Biochemist: What surface does the binder cover? The target is a CAP domain-containing protein from Amylibacter sp. SFDW26, and the binder is a nanobody.

Target sequence: MGCFFPSYADEVQDLTTLLNAERKAKGRKVLRVSDTLNVIAQKHAEDMVANGYFSHTGRDGSTLGKRMKRQGYKFCYAAENIASGQKTPEETMSSWRNSPGHNKNNLSRKSTEVGAGFAGQSMWVLVFGKPC

Starting nanobody: QVQLVESGGGLVQAGGSLRLSCAASGSISSIDIFGWYRQAPGKQRELVATIFPGDWTNYADSVKGRFTISRDNAKNTVYLQMNSLKPEDTAVYYCRHADVINDDYIEYWGQGTQVTVSS

Modelled complex:
């Protein structure tokens, strides 16, 4: 019985490492990896896989902001990137780089923290925040 | 507008196989998600299988290893191959198409096809 799932910690760590490398190359401050934002991102990635959808709105109708508040994250800025189908952190970052809205979130000067989630075979989430 | 037509349901003996089809017509964007759901009498509708953008799949634990979702993009048709069927698989099976158009999430549902698995 059993399921198994290895944690996808390497994919999550690689994604945030690549993000911060791109931020540094573009003259942005690197973002601190937040355990709380990792939980928020991971739960949303898992929710999308388990419930068969792809949206910033959760299955229960929740916005990103509501999901952050549920985890006790009081934010002054928040943003989210999601992707499906890319097999590696590198492909995922490349896809977001080539998407103006996603790239704006990746490089925003408003963020100070980041979390990442990965679920299924290819569901990726980055959550950006600035705590109040 | 997207219309979904399911076919392939019927009566089958336990241990047998059945293949469901879901033909989608209308305008479909470049990001689309198909899923099969089922609803047994007296139970809530449950997700059985999903095929996501990038053509990767996910399955409910109760059907892993027995059911396979696939699609033929040229025909806009999604299939559910159901092997090693059990009486517990008896349900109405629904195809669902979910799409993201201009960042809006939109779902379309078929009318369902009955699958009955007898002992």

Structural biologist: It covers the end of a target helix, M48 to N51, the loop that follows from G52, and neighbouring strands and loops around S84 and G120 to M123. Numbering runs sequentially along each chain, without an antibody scheme. Every structure and outcome here is computed, and none has been checked by experiment.

Biochemist: The first step is F52→P, in the binder's CDR2. How does it compare with the starting design, our initial reference?

Structural biologist: It scores far below. The phenylalanine lies against target M48, V49, G52 and M123, a largely nonpolar patch, and with proline no reliable binding arrangement emerges. Proline probably covers too little of that patch, and it also constrains the backbone.

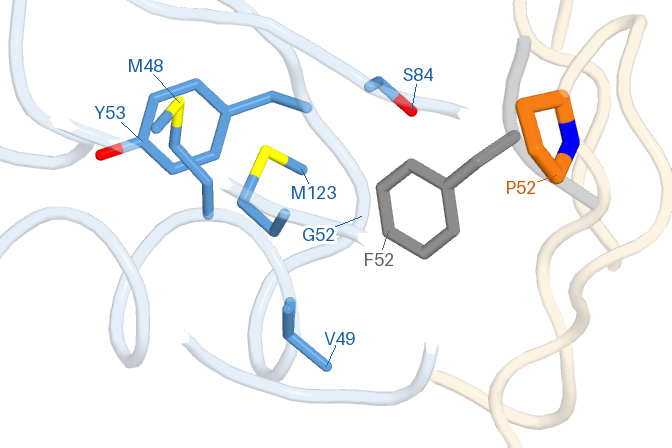
F52→P overlaid on the earlier pose near target M48, V49, G52 and M123, with the old side chain gray, the new one orange and target residues blue. Dashes in these pictures mark polar contacts in a single prediction; the description keeps to bonds found in a majority of the models.

Biochemist: What about F52→I?

Structural biologist: Predicted affinity is much lower, and the binder's placement becomes uncertain. Isoleucine is hydrophobic too, but shorter and branched near the backbone, so it may be unable to replace the flat ring between target V49 and M123.

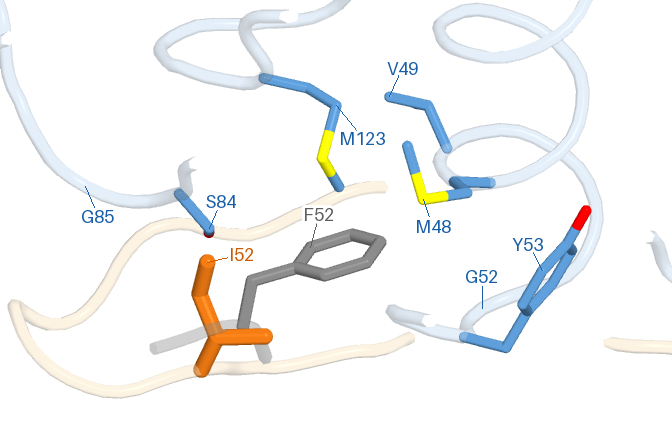
F52→I overlaid on the earlier pose, beside target M48, V49, G52 and M123.

Biochemist: What does R96→E do in CDR3?

Structural biologist: Computed binding goes down sharply. Arginine hydrogen-bonds to the backbone of target G52, presumably donating to its carbonyl. Glutamate is shorter, oppositely charged and ordinarily unable to donate that bond, which may be why the variant has no convincing pose.

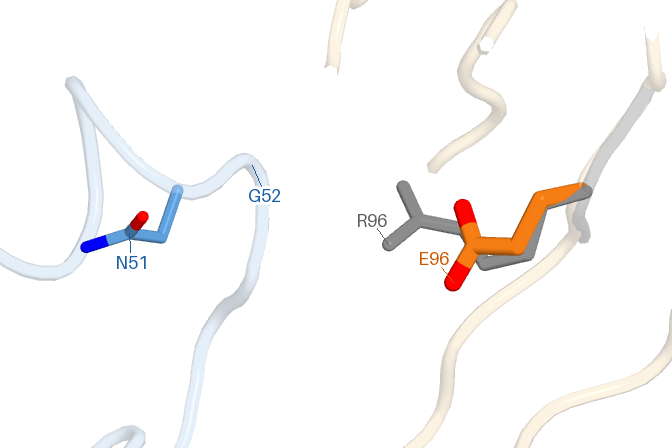
R96→E overlaid on the earlier pose, beside target N51 and G52.

Biochemist: And I33→V, in CDR1?

Structural biologist: That scores above the starting design and becomes the reference. Isoleucine touches target Y53 and F54, whereas valine, one carbon smaller, meets G52 and Y53. Elsewhere, binder P53 gains contact with target F54, binder V100 reaches target S55, and binder R96 adds a hydrogen bond to the target's N51 backbone. Binder L47, T50 and N58 lose their packing against target N51, G52 and V49, respectively. The smaller side chain may let the binder settle differently against the loop.

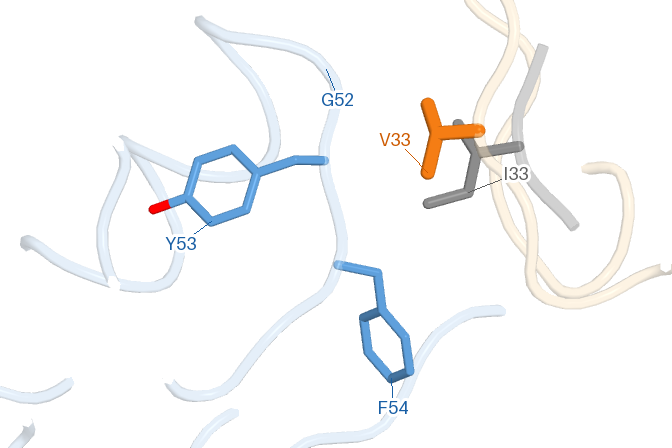
I33→V with target G52, Y53 and F54.

Biochemist: With V33 carried forward, how does F52→W fare?

Structural biologist: It underperforms badly in silico. In this reference the phenylalanine contacts target V49, G52 and M123, while the tryptophan variant cannot be placed with confidence. Aromatic character alone seems insufficient, perhaps because the double ring is too bulky here.

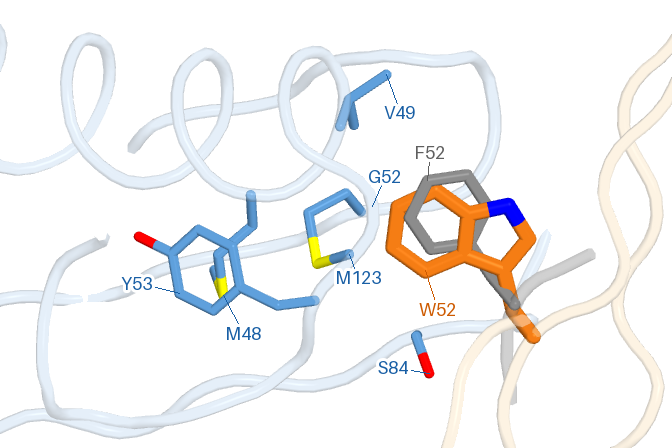
F52→W with target M48, V49, G52 and M123.

Biochemist: Next door in CDR2, what happens with P53→E?

Structural biologist: Predicted affinity decreases steeply, and no dependable pose remains. Proline rests against target F54 and S84, and its backbone hydrogen-bonds to S84. Glutamate puts a charge beside an aromatic ring and frees the backbone, either of which could disturb that arrangement.

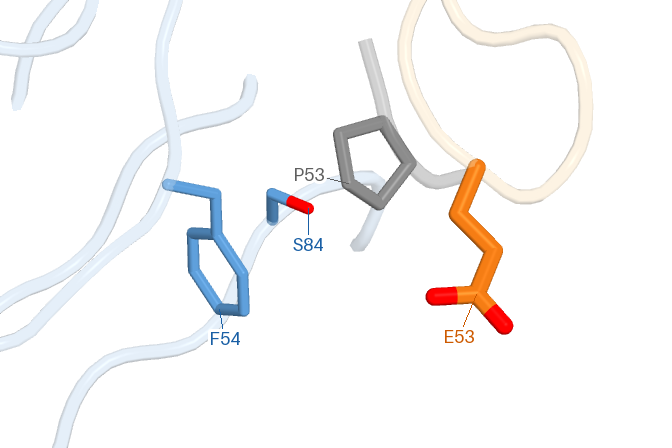
P53→E with target F54 and S84.

Biochemist: And the opposite charge, P53→R?

Structural biologist: This also scores far below the reference, with the complex left poorly defined. Since both charges fare badly, the likelier cause is the loss of proline's compact, rigid ring beside target F54 and S84.

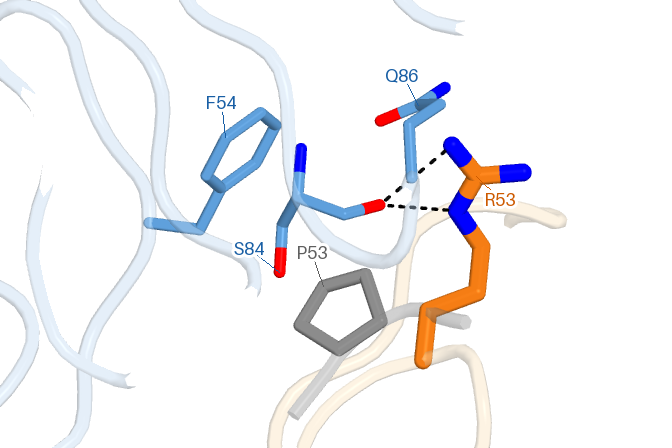
P53→R with target F54, S84 and Q86.

Biochemist: Further along CDR2, what comes of W56→Q?

Structural biologist: Computed binding drops a long way. Tryptophan spreads across target V49, G120, Q121, S122 and M123, and hydrogen-bonds to S84. Glutamine can form hydrogen bonds but has nothing like that broad surface, which probably explains why the prediction finds no settled pose.

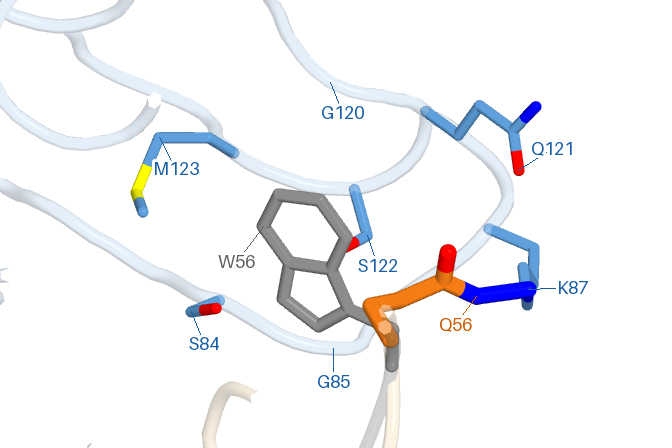
W56→Q with target S84 and G120 to M123.

Biochemist: How about F52→L?

Structural biologist: Predicted affinity is far lower, again without a trustworthy pose. Leucine is closer to phenylalanine in shape than isoleucine is, yet apparently cannot stand in for it against target V49, G52 and M123. Taken together, the substitutions here suggest a need for both the size and the flatness of a phenyl ring.

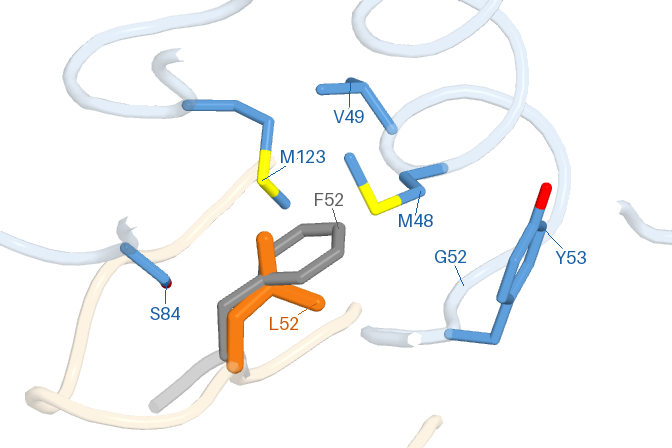
F52→L overlaid on the earlier pose, beside target M48, V49, G52 and M123.

Biochemist: What is the effect of Y105→D in CDR3?

Structural biologist: The variant falls far below the reference in predicted affinity. Here tyrosine hydrogen-bonds to the backbone of target N51 and leans against target Y53 and R59. Aspartate might in principle pair with that arginine, but no credible complex is predicted. It probably lacks the reach and ring surface needed.

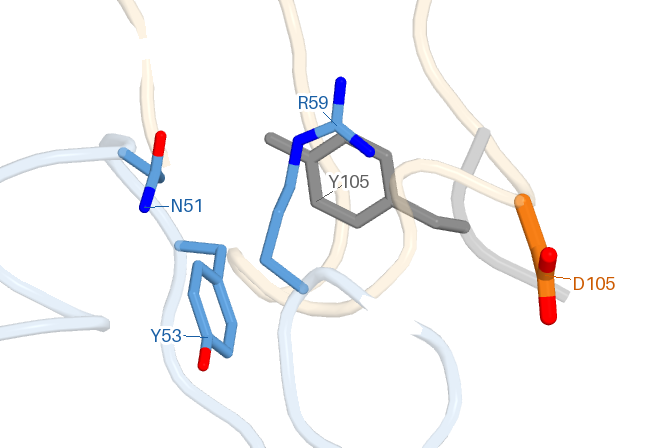
Y105→D overlaid on the earlier pose, beside target N51, Y53 and R59.

Biochemist: Back in CDR2, what does P53→S give?

Structural biologist: Computed binding goes down heavily, and the binder's position is unresolved. Serine is small and uncharged, so bulk and charge cannot be the whole problem at this position. Proline likely both supplies a nonpolar surface for target F54 and holds the backbone ready to bond with target S84.

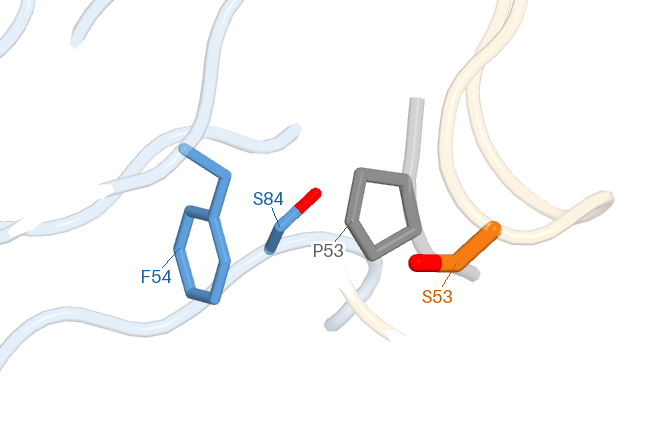
P53→S overlaid on the earlier pose, beside target F54 and S84.

Biochemist: What about A98→L, in CDR3?

Structural biologist: It outperforms the reference by a wide margin in silico and takes its place. Alanine only grazes target G52, whereas leucine reaches target Y53, whose ring suits a larger hydrophobic partner. Binder L47, T50 and F52 also recover contacts with target N51, G52 and M48, respectively. Meanwhile binder V33 eases away from target G52 and Y53, and binder R96 loses its bond to target N51. Leucine plausibly fills space that alanine leaves empty.

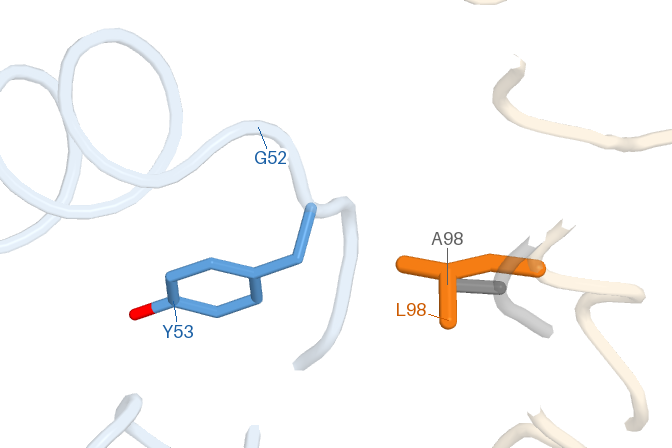
A98→L with target G52 and Y53, the old binder overlaid on the new pose.

Biochemist: With V33 and L98 both in place, the next step is V33→A. What happens?

Structural biologist: Predicted affinity decreases greatly. Valine now only brushes target G52, Y53 and F54, and alanine actually makes firmer contact with Y53. Binder L98 reaches target R59, and binder R96 and Y105 gain hydrogen bonds to the backbone of target N51 and T57. However, binder I31, L47 and Y105 lose their packing with target F54, N51 and S55, respectively. This exchange does not clearly explain so large a drop. Valine may be the right size to support the surrounding loops.

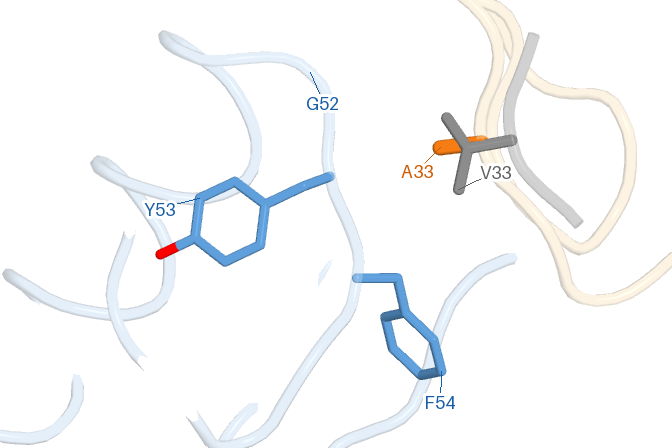
V33→A with target G52, Y53 and F54.

Biochemist: And V100→G, in CDR3?

Structural biologist: It scores below the reference. Valine sits at the fringe of target F54, while glycine makes no consistent contact with the target, and binder I31 loses its hold on F54 as well. Removing the side chain may loosen CDR3 and the packing around that ring.

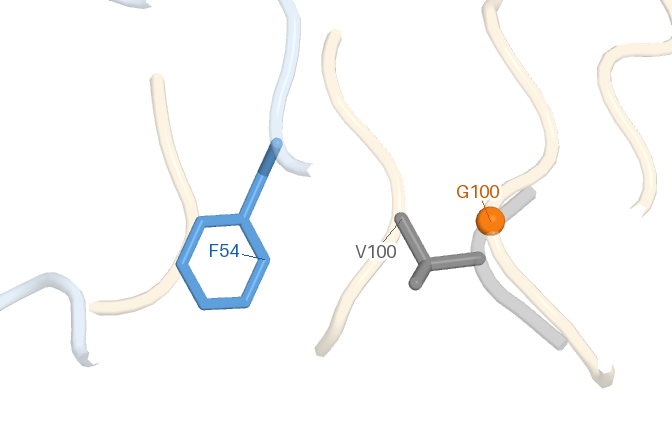
V100→G with target F54.

Biochemist: How does N58→R fare, at the end of CDR2?

Structural biologist: Predicted affinity is lower. Both side chains contact target V49. Binder V33 gains target G52 and Y53, and binder W56 gains target G85, but binder I31, L47 and T50 part from target F54, N51 and G52. The long, charged arginine may nudge the binder into a less favorable position.

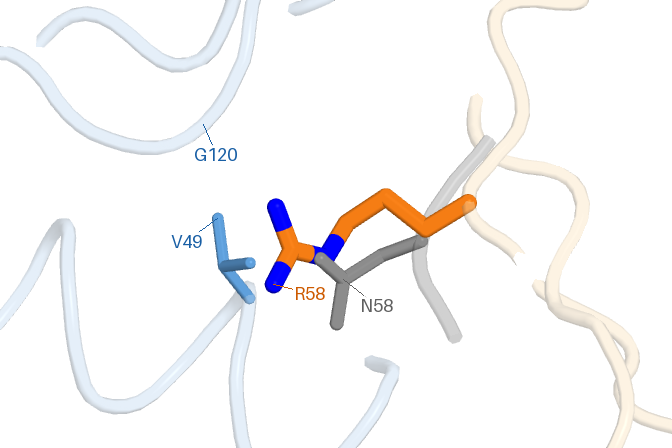
N58→R with target V49 and G120.

Biochemist: What does G54→A do in the binder's CDR2?

Structural biologist: Computed binding goes down markedly. Glycine and alanine both merely skim target S84 and G85, but their neighbours shift. Binder W56 loses target V49 while gaining packing with S84 and G85, and binder F52 picks up target Y53. Binder P53 no longer nestles against target S84, nor binder I31 against target F54. Glycine can adopt backbone angles that are costly for alanine, so the added methyl may reshape this turn.

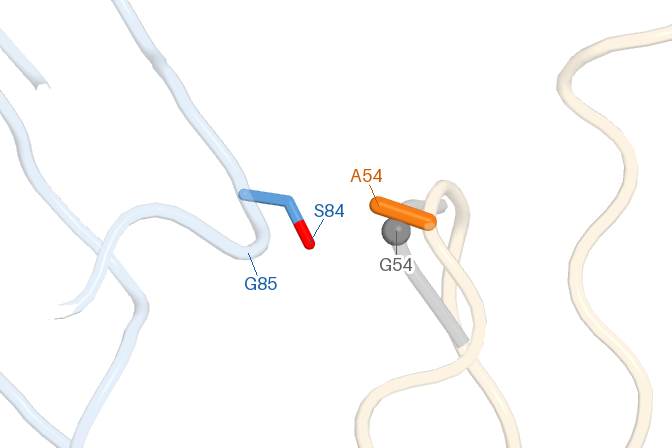
G54→A with target S84 and G85.

Biochemist: And D103→S, in CDR3?

Structural biologist: Predicted affinity is essentially unchanged, and the reference keeps its aspartate. That residue has only glancing contact with target S55, H56 and T57, and serine just with S55. The charge seems to contribute little at this edge of the interface.

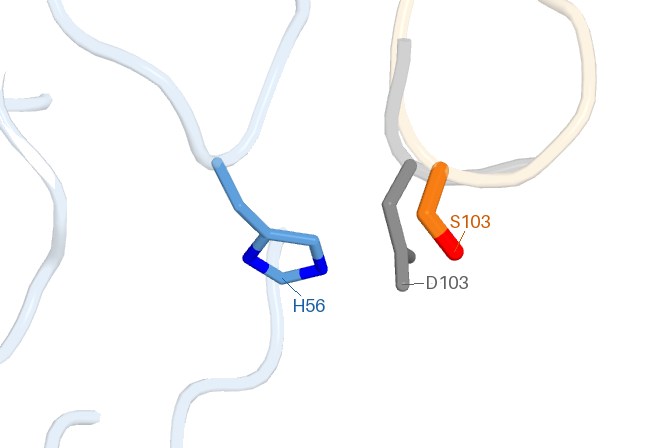
D103→S with target H56.

Biochemist: What about P53→L?

Structural biologist: It underperforms severely in silico, with no well-defined complex. Leucine offers a hydrophobic surface for target F54 but cannot fix the backbone as proline does. Since acidic, basic, small polar and hydrophobic replacements all fare badly, proline's shape and rigidity probably matter most beside target F54 and S84.

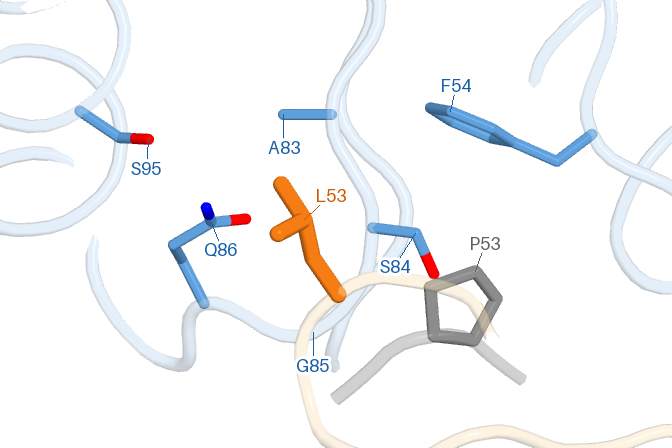
P53→L with target F54, A83, S84, G85 and Q86.

Biochemist: Which design comes out best overall?

Structural biologist: The one carrying I33→V and A98→L. It scores far above the starting design, and its interface is predicted with confidence.

Final nanobody: QVQLVESGGGLVQAGGSLRLSCAASGSISSIDVFGWYRQAPGKQRELVATIFPGDWTNYADSVKGRFTISRDNAKNTVYLQMNSLKPEDTAVYYCRHLDVINDDYIEYWGQGTQVTVSS

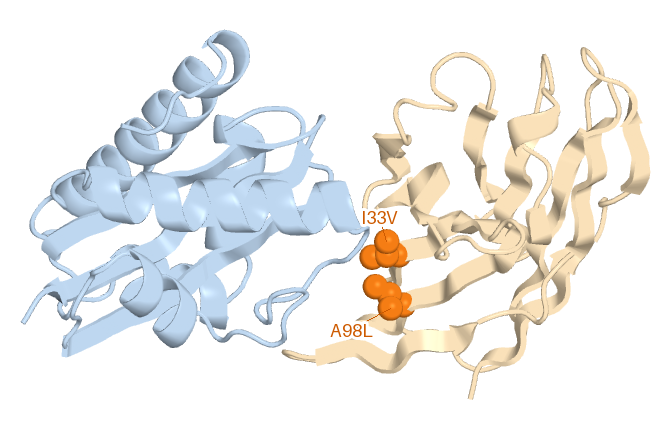
The whole final complex, with the target pale blue, the binder pale orange and the side chains that differ from the start as orange spheres.

Biochemist: So what does this target want from a binder?

Structural biologist: The predictions favor a closely fitted CDR2. That means phenylalanine at binder position 52 against target M48, V49, G52 and M123, proline at 53 against target F54 and S84, and glycine at 54 in the turn. Tryptophan at binder position 56 spans target V49 and G120 to M123 while hydrogen-bonding to S84.

Along the target's loop, they favor binder R96 bonding to the G52 backbone, a larger hydrophobic residue such as leucine at binder position 98 against target Y53, and binder Y105, which ends up beside target S55. Valine is the preferred size at binder position 33. Binder I31, L47 and T50 add contacts with target F54, N51 and G52, though their own contributions are untested.

The predictions argue against replacing the binder's F52, P53, G54 or W56, putting acidic residues at 96 or 105, shrinking 33 to alanine or 100 to glycine, and lengthening N58 to arginine. Binder position 103 accepts either aspartate or serine. Light contact does not make a position free to change: binder V33 and G54 hardly meet the target, yet alanine at either greatly lowers predicted affinity.